# Side-chain swaps in a minibinder against a PadR-family protein

The target is a transcription regulator PadR N-terminal domain-containing protein from Nocardiaceae.

Target sequence: MGSLSGSAMLDCGLLLLLAERPDHGYSLRDRLEKFGLHIHDEPGVLYRRLHVLERRGLIEHCLHRSSRGPTRKVYSATAVGMAELDNQASSLRDTFGIIRQWLIAHSDLIADDVDR

Starting binder, 93 residues: MPFSREFVAFIKSAIRKEAERLERKKQAARGRDPELAFDLEASKDFALDLLGDLEELEEGGGGGRRGREARRELIFPIIAFFDYIERNFFRNR

Co-folded model of the target and the binder:
């Protein structure tokens, strides 16, 4: 069954956003928040998750050199990461199907109550 | 709250010192505690991103409503960075 933990959802979100376009860590925090994935005001956890995804080969980085600031990592999804994103989408579709069936059953229950 | 030029310089210096502190602890952990070294490297990347964001804020011009808003958006991540580092690597570890 599709069980969605906070860490699993964060990893899914990061991979999706990096597949959309490459980015660095704190810009990703803003994009995650706007997507509705909250990191509970712990942005250090975000950087740990990025390193885990890279260790798994799902993302990679290049070094972006700024004229005045430090060189920093810009992440992007790998081909393996794109395949994993497809697997994640499949799993999420299955989970959504179960949620949808539950909501229909609840709606039918409420409709029967009103007719009584 | 907007950052003065002096306050930004102070904050950048503090973040650089913390990144150096993280690097030293990572080197001390290398080979003996690879998961700690992994976490310290990730935390150093956080420090580098904050420095980059502060440099971009200065380069992009800090005036106007959008500049003031961008400065305010950095206050929490900076506080969270120092709190996260101390909590996870120095106070109780």
């Amino acid at each position: 069954m599709g069980s969605l933990s906070g860490s699993a959802m964060l990893d899914c979100g990061l991979l999706l956003l990096l597949a959309e376009r490459p980015d660095h860590g704190y810009s990703l925090r803003d994009r995650l928040e706007k997507f509705g994935l909250h990191i509970h005001d712990e942005p250090g956890v975000l950087y740990r998750r990025l390193h885990v995804l890279e260790r798994r080969g799902l993302i990679e980085h290049c070094l972006h050199r700024s004229s005045r600031g430090p060189t920093r990592k810009v992440y992007s999804a790998t081909a393996v990461g794109m395949a994993e994103l497809d697997n994640q989408a499949s799993s999420l579709r299955d989970t959504f199907g179960i949620i949808r069936q539950w909501l229909i059953a609840h709606s039918d229950l409420i409709a029967d109550d009103v007719d009584r | 709250m907007p950052f003065s030029r002096e306050f930004v310089a102070f904050i950048k210096s503090a973040i650089r010192k913390e990144a150096e502190r993280l690097e030293r602890k990572k080197q001390a952990a290398r080979g003996r505690d690879p998961e700690l070294a992994f976490d310290l490297e990730a935390s150093k990347d956080f420090a580098l991103d904050l420095l980059g964001d502060l440099e971009e804020l200065e380069e992009g011009g800090g005036g106007g409503r959008r500049g003031r808003e961008a400065r305010r958006e950095l206050i929490f991540p900076i506080i969270a960075f120092f709190d996260y580092i101390e909590r996870n690597f120095f106070r109780n570890r």

All structures and outcomes here are computed predictions, and none has been confirmed by experiment.

## Trial 1: Asp39 and Asp49

The binder's second helix takes glycine in place of Asp39 and glutamate in place of Asp49. Asp39 forms a salt bridge with target Arg48, while Asp49 pairs with target Arg72 and hydrogen-bonds to Tyr47 and the Gly25 backbone.

Relative to the running best, the starting design, the swaps greatly weaken the predicted association. No reliable bound structure emerges. Glycine removes a charge and destabilizes helices, and glutamate may overreach a snug polar site.

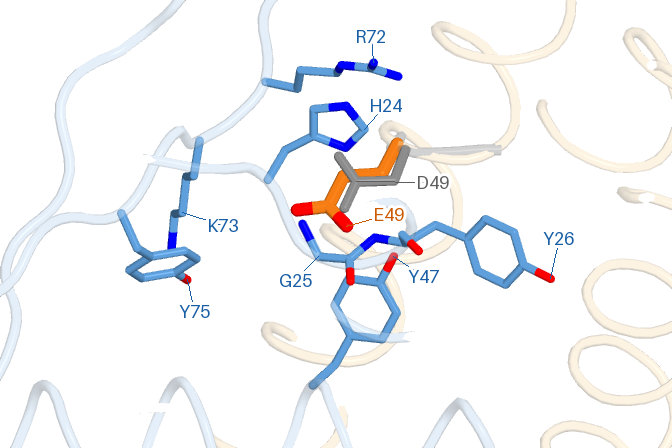
Glutamate in place of Asp49, laid onto the earlier pose near target Gly25, Tyr47 and Arg72, with the old side chain gray, the new one orange and target residues blue. The close-ups each come from a single predicted structure, whose polar contacts are dashed; the text counts only contacts that most of the models share.

## Trial 2: Glu41 and Tyr84

Tyrosine goes in place of Glu41, which rests against target His51, and alanine in place of Tyr84, a third-helix residue covering target Gly44.

This form is predicted to perform far worse than the running best. Its placement is uncertain, but added bulk beside His51 or lost cover over Gly44 could be responsible.

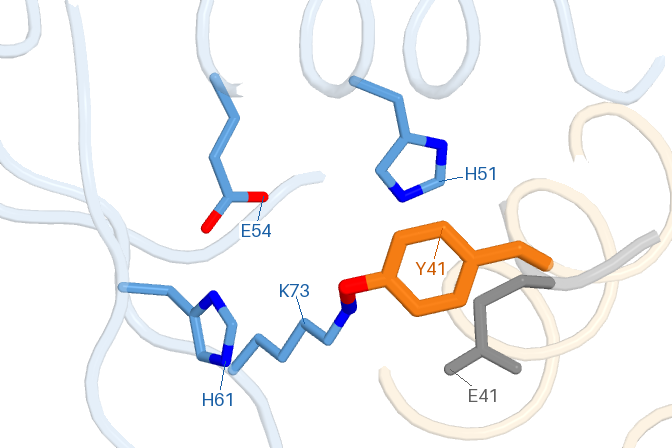
Tyrosine in place of Glu41, near target His51, Glu54 and Lys73.

## Trial 3: Asp49 and Tyr84

This trial puts asparagine in place of Asp49, the partner of target Arg72, and isoleucine in place of Tyr84, over target Gly44.

For this binder, the pair severely hinders predicted binding, leaving no dependable pose. Asparagine keeps aspartate's size without its charge, and branched isoleucine may cover glycine less well than a flat ring.

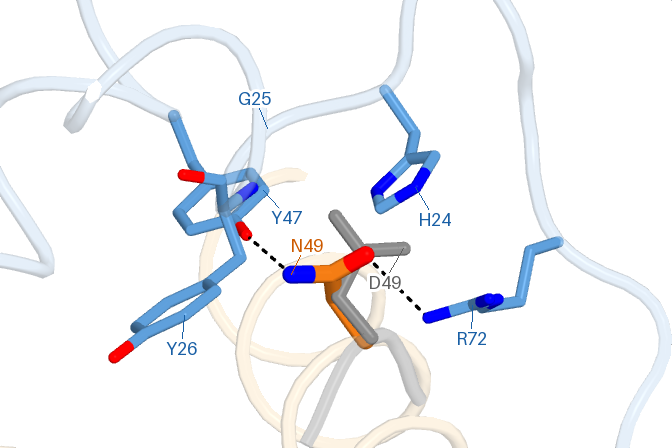
Asparagine in place of Asp49, near target Gly25, Tyr47 and Arg72.

## Trial 4: Glu41 and Phe46

Glutamine stands in place of Glu41, beside target His51, and histidine in place of Phe46, which lies against target Pro43, Gly44 and Tyr47.

I'd call this pair a heavy loser for predicted binding. The complex is not confidently placed. Histidine may be too polar for that patch, though the lost charge at binder position 41 could also matter.

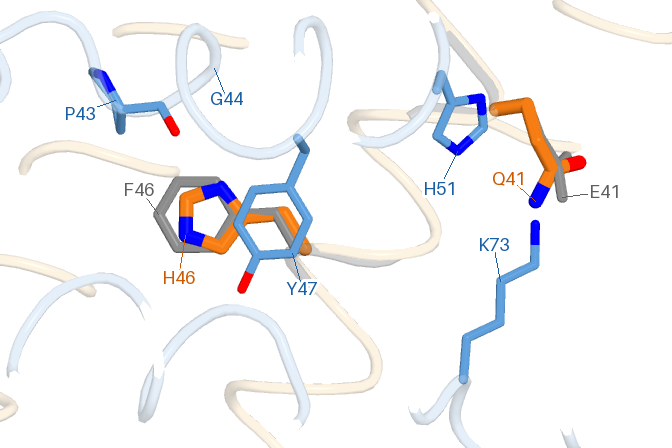
Histidine in place of Phe46 and glutamine in place of Glu41, near target Pro43, Tyr47 and His51.

## Trial 5: Phe38 and Leu48

The binder takes tryptophan in place of Phe38, which contacts target Arg48, His51, Val52 and Arg55, and valine in place of Leu48, which touches target Pro70.

With these swaps, predicted binding stays about flat, and the running best is unchanged. The tryptophan touches only Arg55, and binder Glu35 loses its bridge to target Arg48. The valine reaches both Pro70 and Arg72, perhaps offsetting those losses.

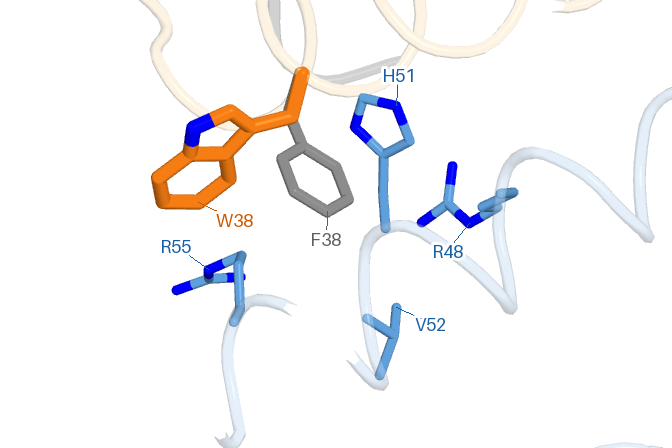
Tryptophan in place of Phe38, near target Arg48, His51, Val52 and Arg55.

## Trial 6: Glu41 and Glu73

Asparagine goes in place of Glu41, next to target His51, and isoleucine in place of Glu73, which has no stable contact with the target.

Relative to the running best, the modelled association weakens sharply. No trustworthy pose results. Since Glu73 contributes no steady contact, suspicion falls on losing Glu41, although an effect on the binder's fold remains possible.

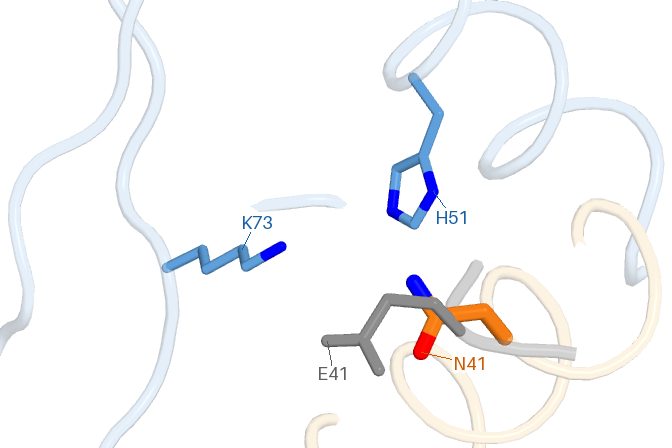
Asparagine in place of Glu41, near target His51 and Lys73.

## Trial 7: Phe38 and Asp39

Here isoleucine is in place of Phe38, which sits against target His51 and Val52, and valine in place of Asp39, the partner of target Arg48.

This form is expected to perform far worse than the running best. Its docking is unresolved. An aromatic ring and a salt bridge are removed together, and two beta-branched neighbors may also strain the helix.

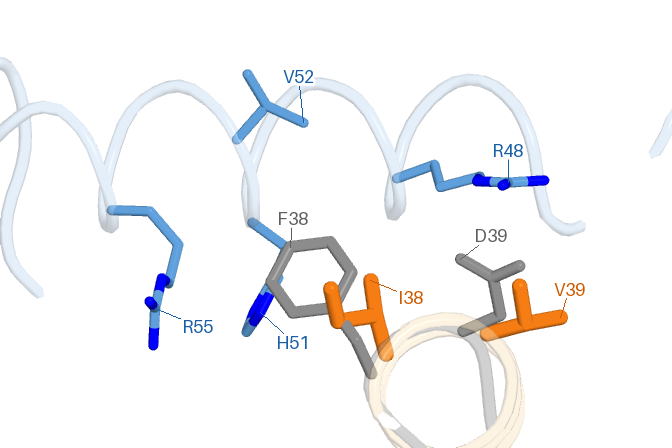
Isoleucine in place of Phe38 and valine in place of Asp39, near target Arg48, His51 and Arg55.

## Trial 8: Ala42 and Asp53

The swaps are tyrosine in place of Ala42, which nestles against target Tyr47 and His51, and arginine in place of Asp53, which pairs with target Arg72.

Together they strongly hinder predicted binding, and no credible complex forms. Tyrosine probably crowds the space that alanine fits, while the new arginine could repel Arg72.

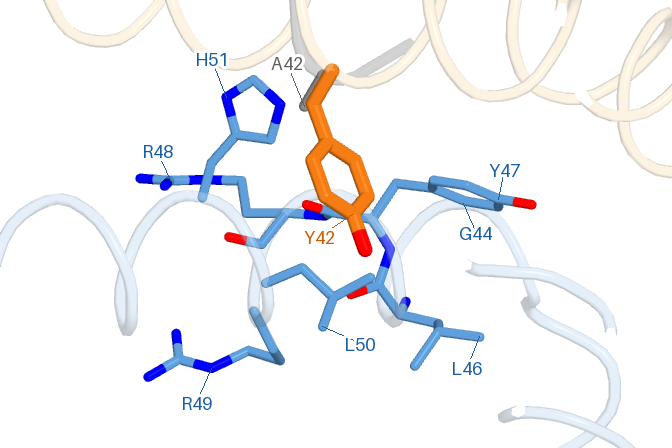
Tyrosine in place of Ala42, laid onto the earlier pose near target Tyr47, Arg48 and His51.

## Trial 9: Phe46 and Pro77

Tyrosine goes in place of Phe46, against target Pro43, Gly44 and Tyr47, and histidine in place of Pro77, a third-helix residue touching target Tyr26.

I'd call this pair a big winner for predicted binding, and it becomes the running best. The tyrosine meets target Gly25, Pro43 and Tyr47, and the histidine spans Tyr26, Arg29 and Pro43. Binder Leu50 and Asp53 now also reach Tyr26, and Asp49 hydrogen-bonds to target His24, although some contacts with target Arg48 and Arg68 fade. Fuller enclosure of Tyr26 plausibly explains the gain, but neither swap can be credited alone.

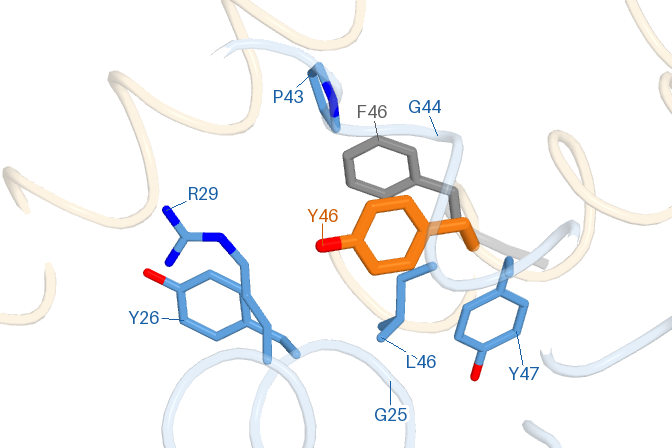
Tyrosine in place of Phe46, near target Gly25, Tyr26, Pro43 and Tyr47.

## Trial 10: Asp39 and Glu41

The new running best takes glutamate in place of Asp39, which bridges to target Arg48, and leucine in place of Glu41, against target His51.

With both applied, predicted binding drops steeply. Both new residues keep the old contacts, so these do not explain the loss. Every replacement of Glu41 has removed its charge, hinting that an acid matters there.

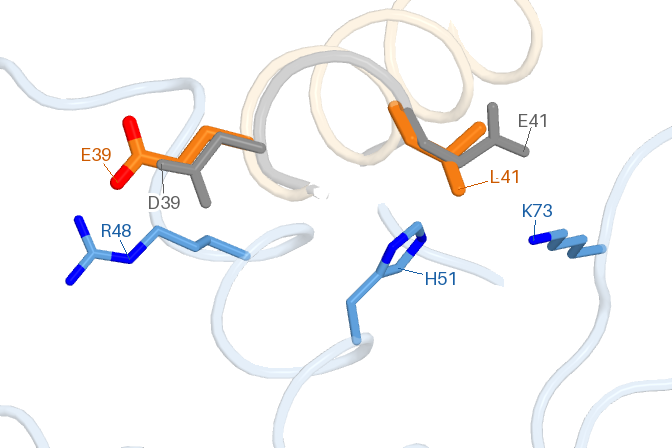
Glutamate in place of Asp39 and leucine in place of Glu41, near target Arg48, His51 and Lys73.

## Trial 11: Asp49 and Glu56

Glutamate goes in place of Asp49 and alanine in place of Glu56. Both old residues form salt bridges with target Arg72, and Asp49 also hydrogen-bonds to target His24, Gly25, Tyr26 and Tyr47.

Relative to the running best, the computed association is far weaker. The glutamate keeps those hydrogen bonds but loses Arg72, which the alanine only grazes. Losing both bridges probably matters, suggesting that aspartate's length is as important as its charge.

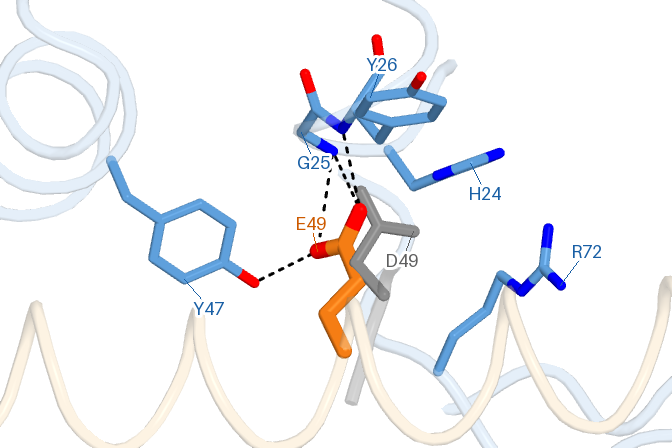
Glutamate in place of Asp49, near target His24, Tyr47 and Arg72.

## Trial 12: Phe38 and Leu48

The binder takes glutamate in place of Phe38, which covers target His51, Val52 and Arg55, and methionine in place of Leu48, against target Pro70.

This form is predicted to perform much worse than the running best. The methionine keeps Pro70. The glutamate bridges to Arg55, but binder Glu35 loses that same partner, so the aromatic packing seems to be surrendered for no net gain.

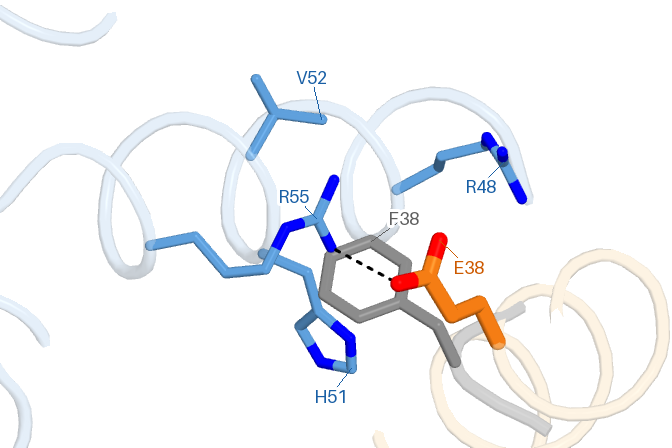
Glutamate in place of Phe38, near target His51, Val52 and Arg55.

## Trial 13: Asp39 and Phe81

Glycine stands in place of Asp39, the partner of target Arg48, and methionine in place of Phe81, which lies over target Pro43 and Gly44.

For this binder, the swaps hinder predicted binding. The glycine scarcely reaches Arg48, and the methionine holds no lasting contact. Binder Glu35 and Phe38 pick up Arg48, which may soften the loss.

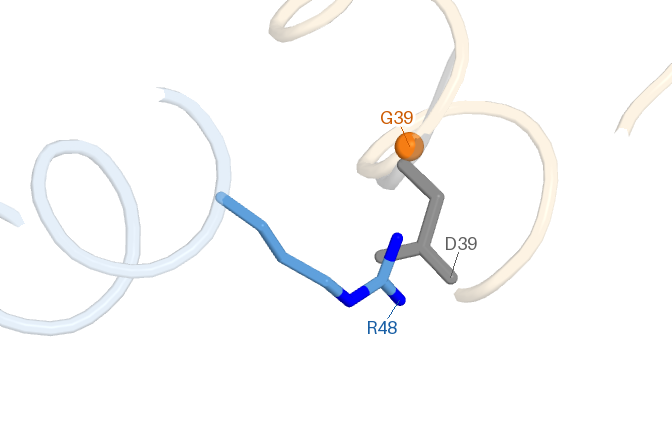
Glycine in place of Asp39, near target Arg48.

## Trial 14: Ala42 and Leu74

This trial puts glutamate in place of Ala42, against target Tyr47 and His51, and alanine in place of Leu74, which touches target Tyr26.

I'd call the pair a major loser for predicted binding. The bound arrangement is uncertain. Glutamate likely overfills a tight site, while the shorter alanine may leave Tyr26 less covered.

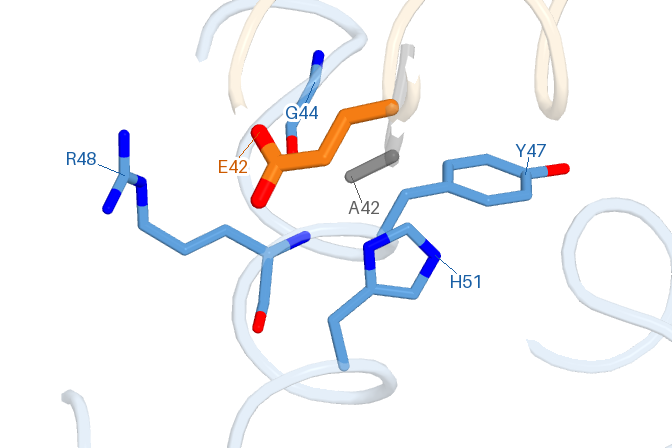
Glutamate in place of Ala42, near target Tyr47, Arg48 and His51.

## Trial 15: Asp53 and Glu55

Lysine goes in place of Asp53, which touches target Tyr26 and pairs with Arg72, and methionine in place of Glu55, which only brushes target Arg68 and Gly69.

With these applied, predicted binding goes up, and the design becomes the running best. The methionine settles against Arg68 and Gly69. The lysine keeps Tyr26 and gives up Arg72, which binder Asp49 and Glu56 still hold. Closer packing on the target loop may outweigh that and a few other lost contacts. A positive charge is evidently tolerable at position 53, pointing to the tyrosine as the likelier problem in trial 8.

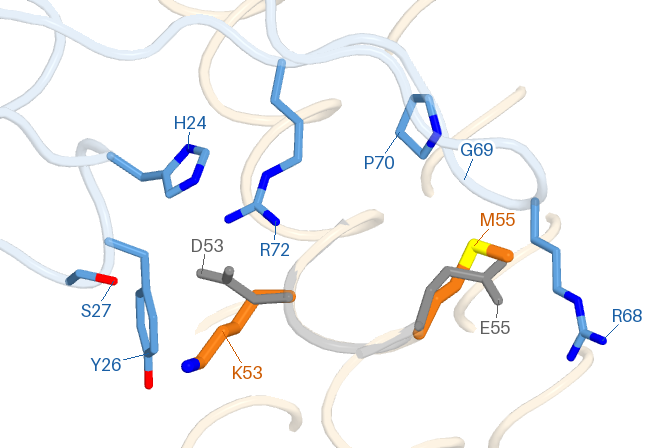
Lysine in place of Asp53 and methionine in place of Glu55, near target Tyr26, Arg68, Gly69 and Arg72.

## Trial 16: Ala42 and Arg65

The binder takes phenylalanine in place of Ala42, now touching only target His51, and glutamate in place of Arg65, which makes no consistent target contact.

Relative to the running best, the predicted association weakens greatly. The glutamate stays clear of the target. The ring reaches Tyr47 and His51, but binder Glu41 and Asp45 lose their interactions with His51, and Phe38 loses target Val52. The ring appears to wedge the helices apart.

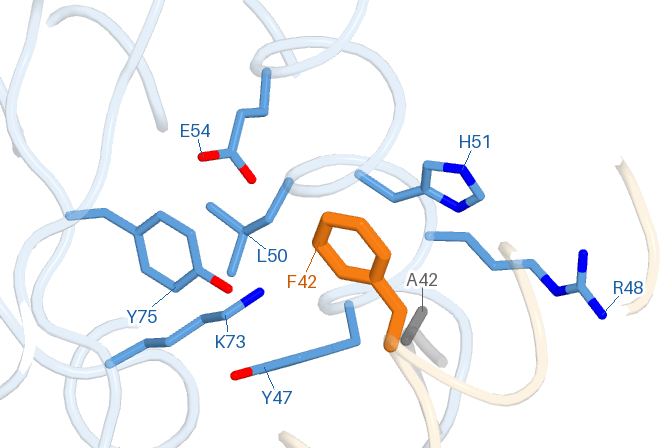
Phenylalanine in place of Ala42, near target Tyr47, Arg48 and His51.

## Trial 17: Ala42 and Leu48

Phenylalanine goes in place of Ala42, beside target His51, and methionine in place of Leu48, against target Pro70.

This form is predicted to perform far worse than the running best. The methionine retains Pro70, and the ring touches target Tyr47, Leu50 and His51. The same neighboring contacts vanish as in trial 16, implicating the shared phenylalanine: its own new contacts seem to cost its neighbors theirs.

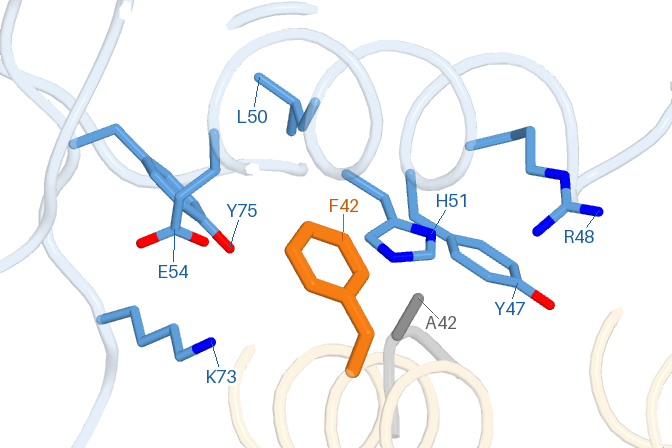
Phenylalanine in place of Ala42, near target Tyr47, Leu50 and His51.

## What the target wants

The best design overall comes from trial 15 and carries Tyr46, Lys53, Met55 and His77. It has a confidently modelled interface and is predicted to bind far better than the start.

Final binder: MPFSREFVAFIKSAIRKEAERLERKKQAARGRDPELAFDLEASKDYALDLLGKLMELEEGGGGGRRGREARRELIFHIIAFFDYIERNFFRNR

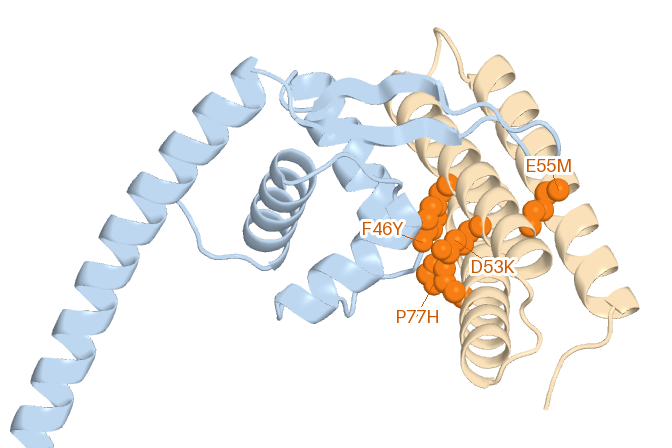
The final complex, with the target pale blue, the binder pale orange and the swapped side chains as orange spheres.

Because every trial pairs two swaps, single-position preferences are inferences. The predictions favor acidic binder residues facing the target's basic ones: Glu35 at Arg55, Asp39 at Arg48, Asp45 at Lys73, and Asp49 and Glu56 at Arg72. They also favor keeping Glu41 beside target His51.

For packing, they favor an aromatic ring at binder position 38, Tyr46 with His77 and Leu74 around target Tyr26, and Phe81 and Tyr84 over target Pro43 and Gly44. Binder Leu48 and Met55 suit the target loop from Arg68 to Pro70, with lysine accepted at position 53.

The predictions argue against enlarging binder Ala42, lengthening or neutralizing Asp49, and trading the interface's aromatic rings for aliphatic or acidic side chains.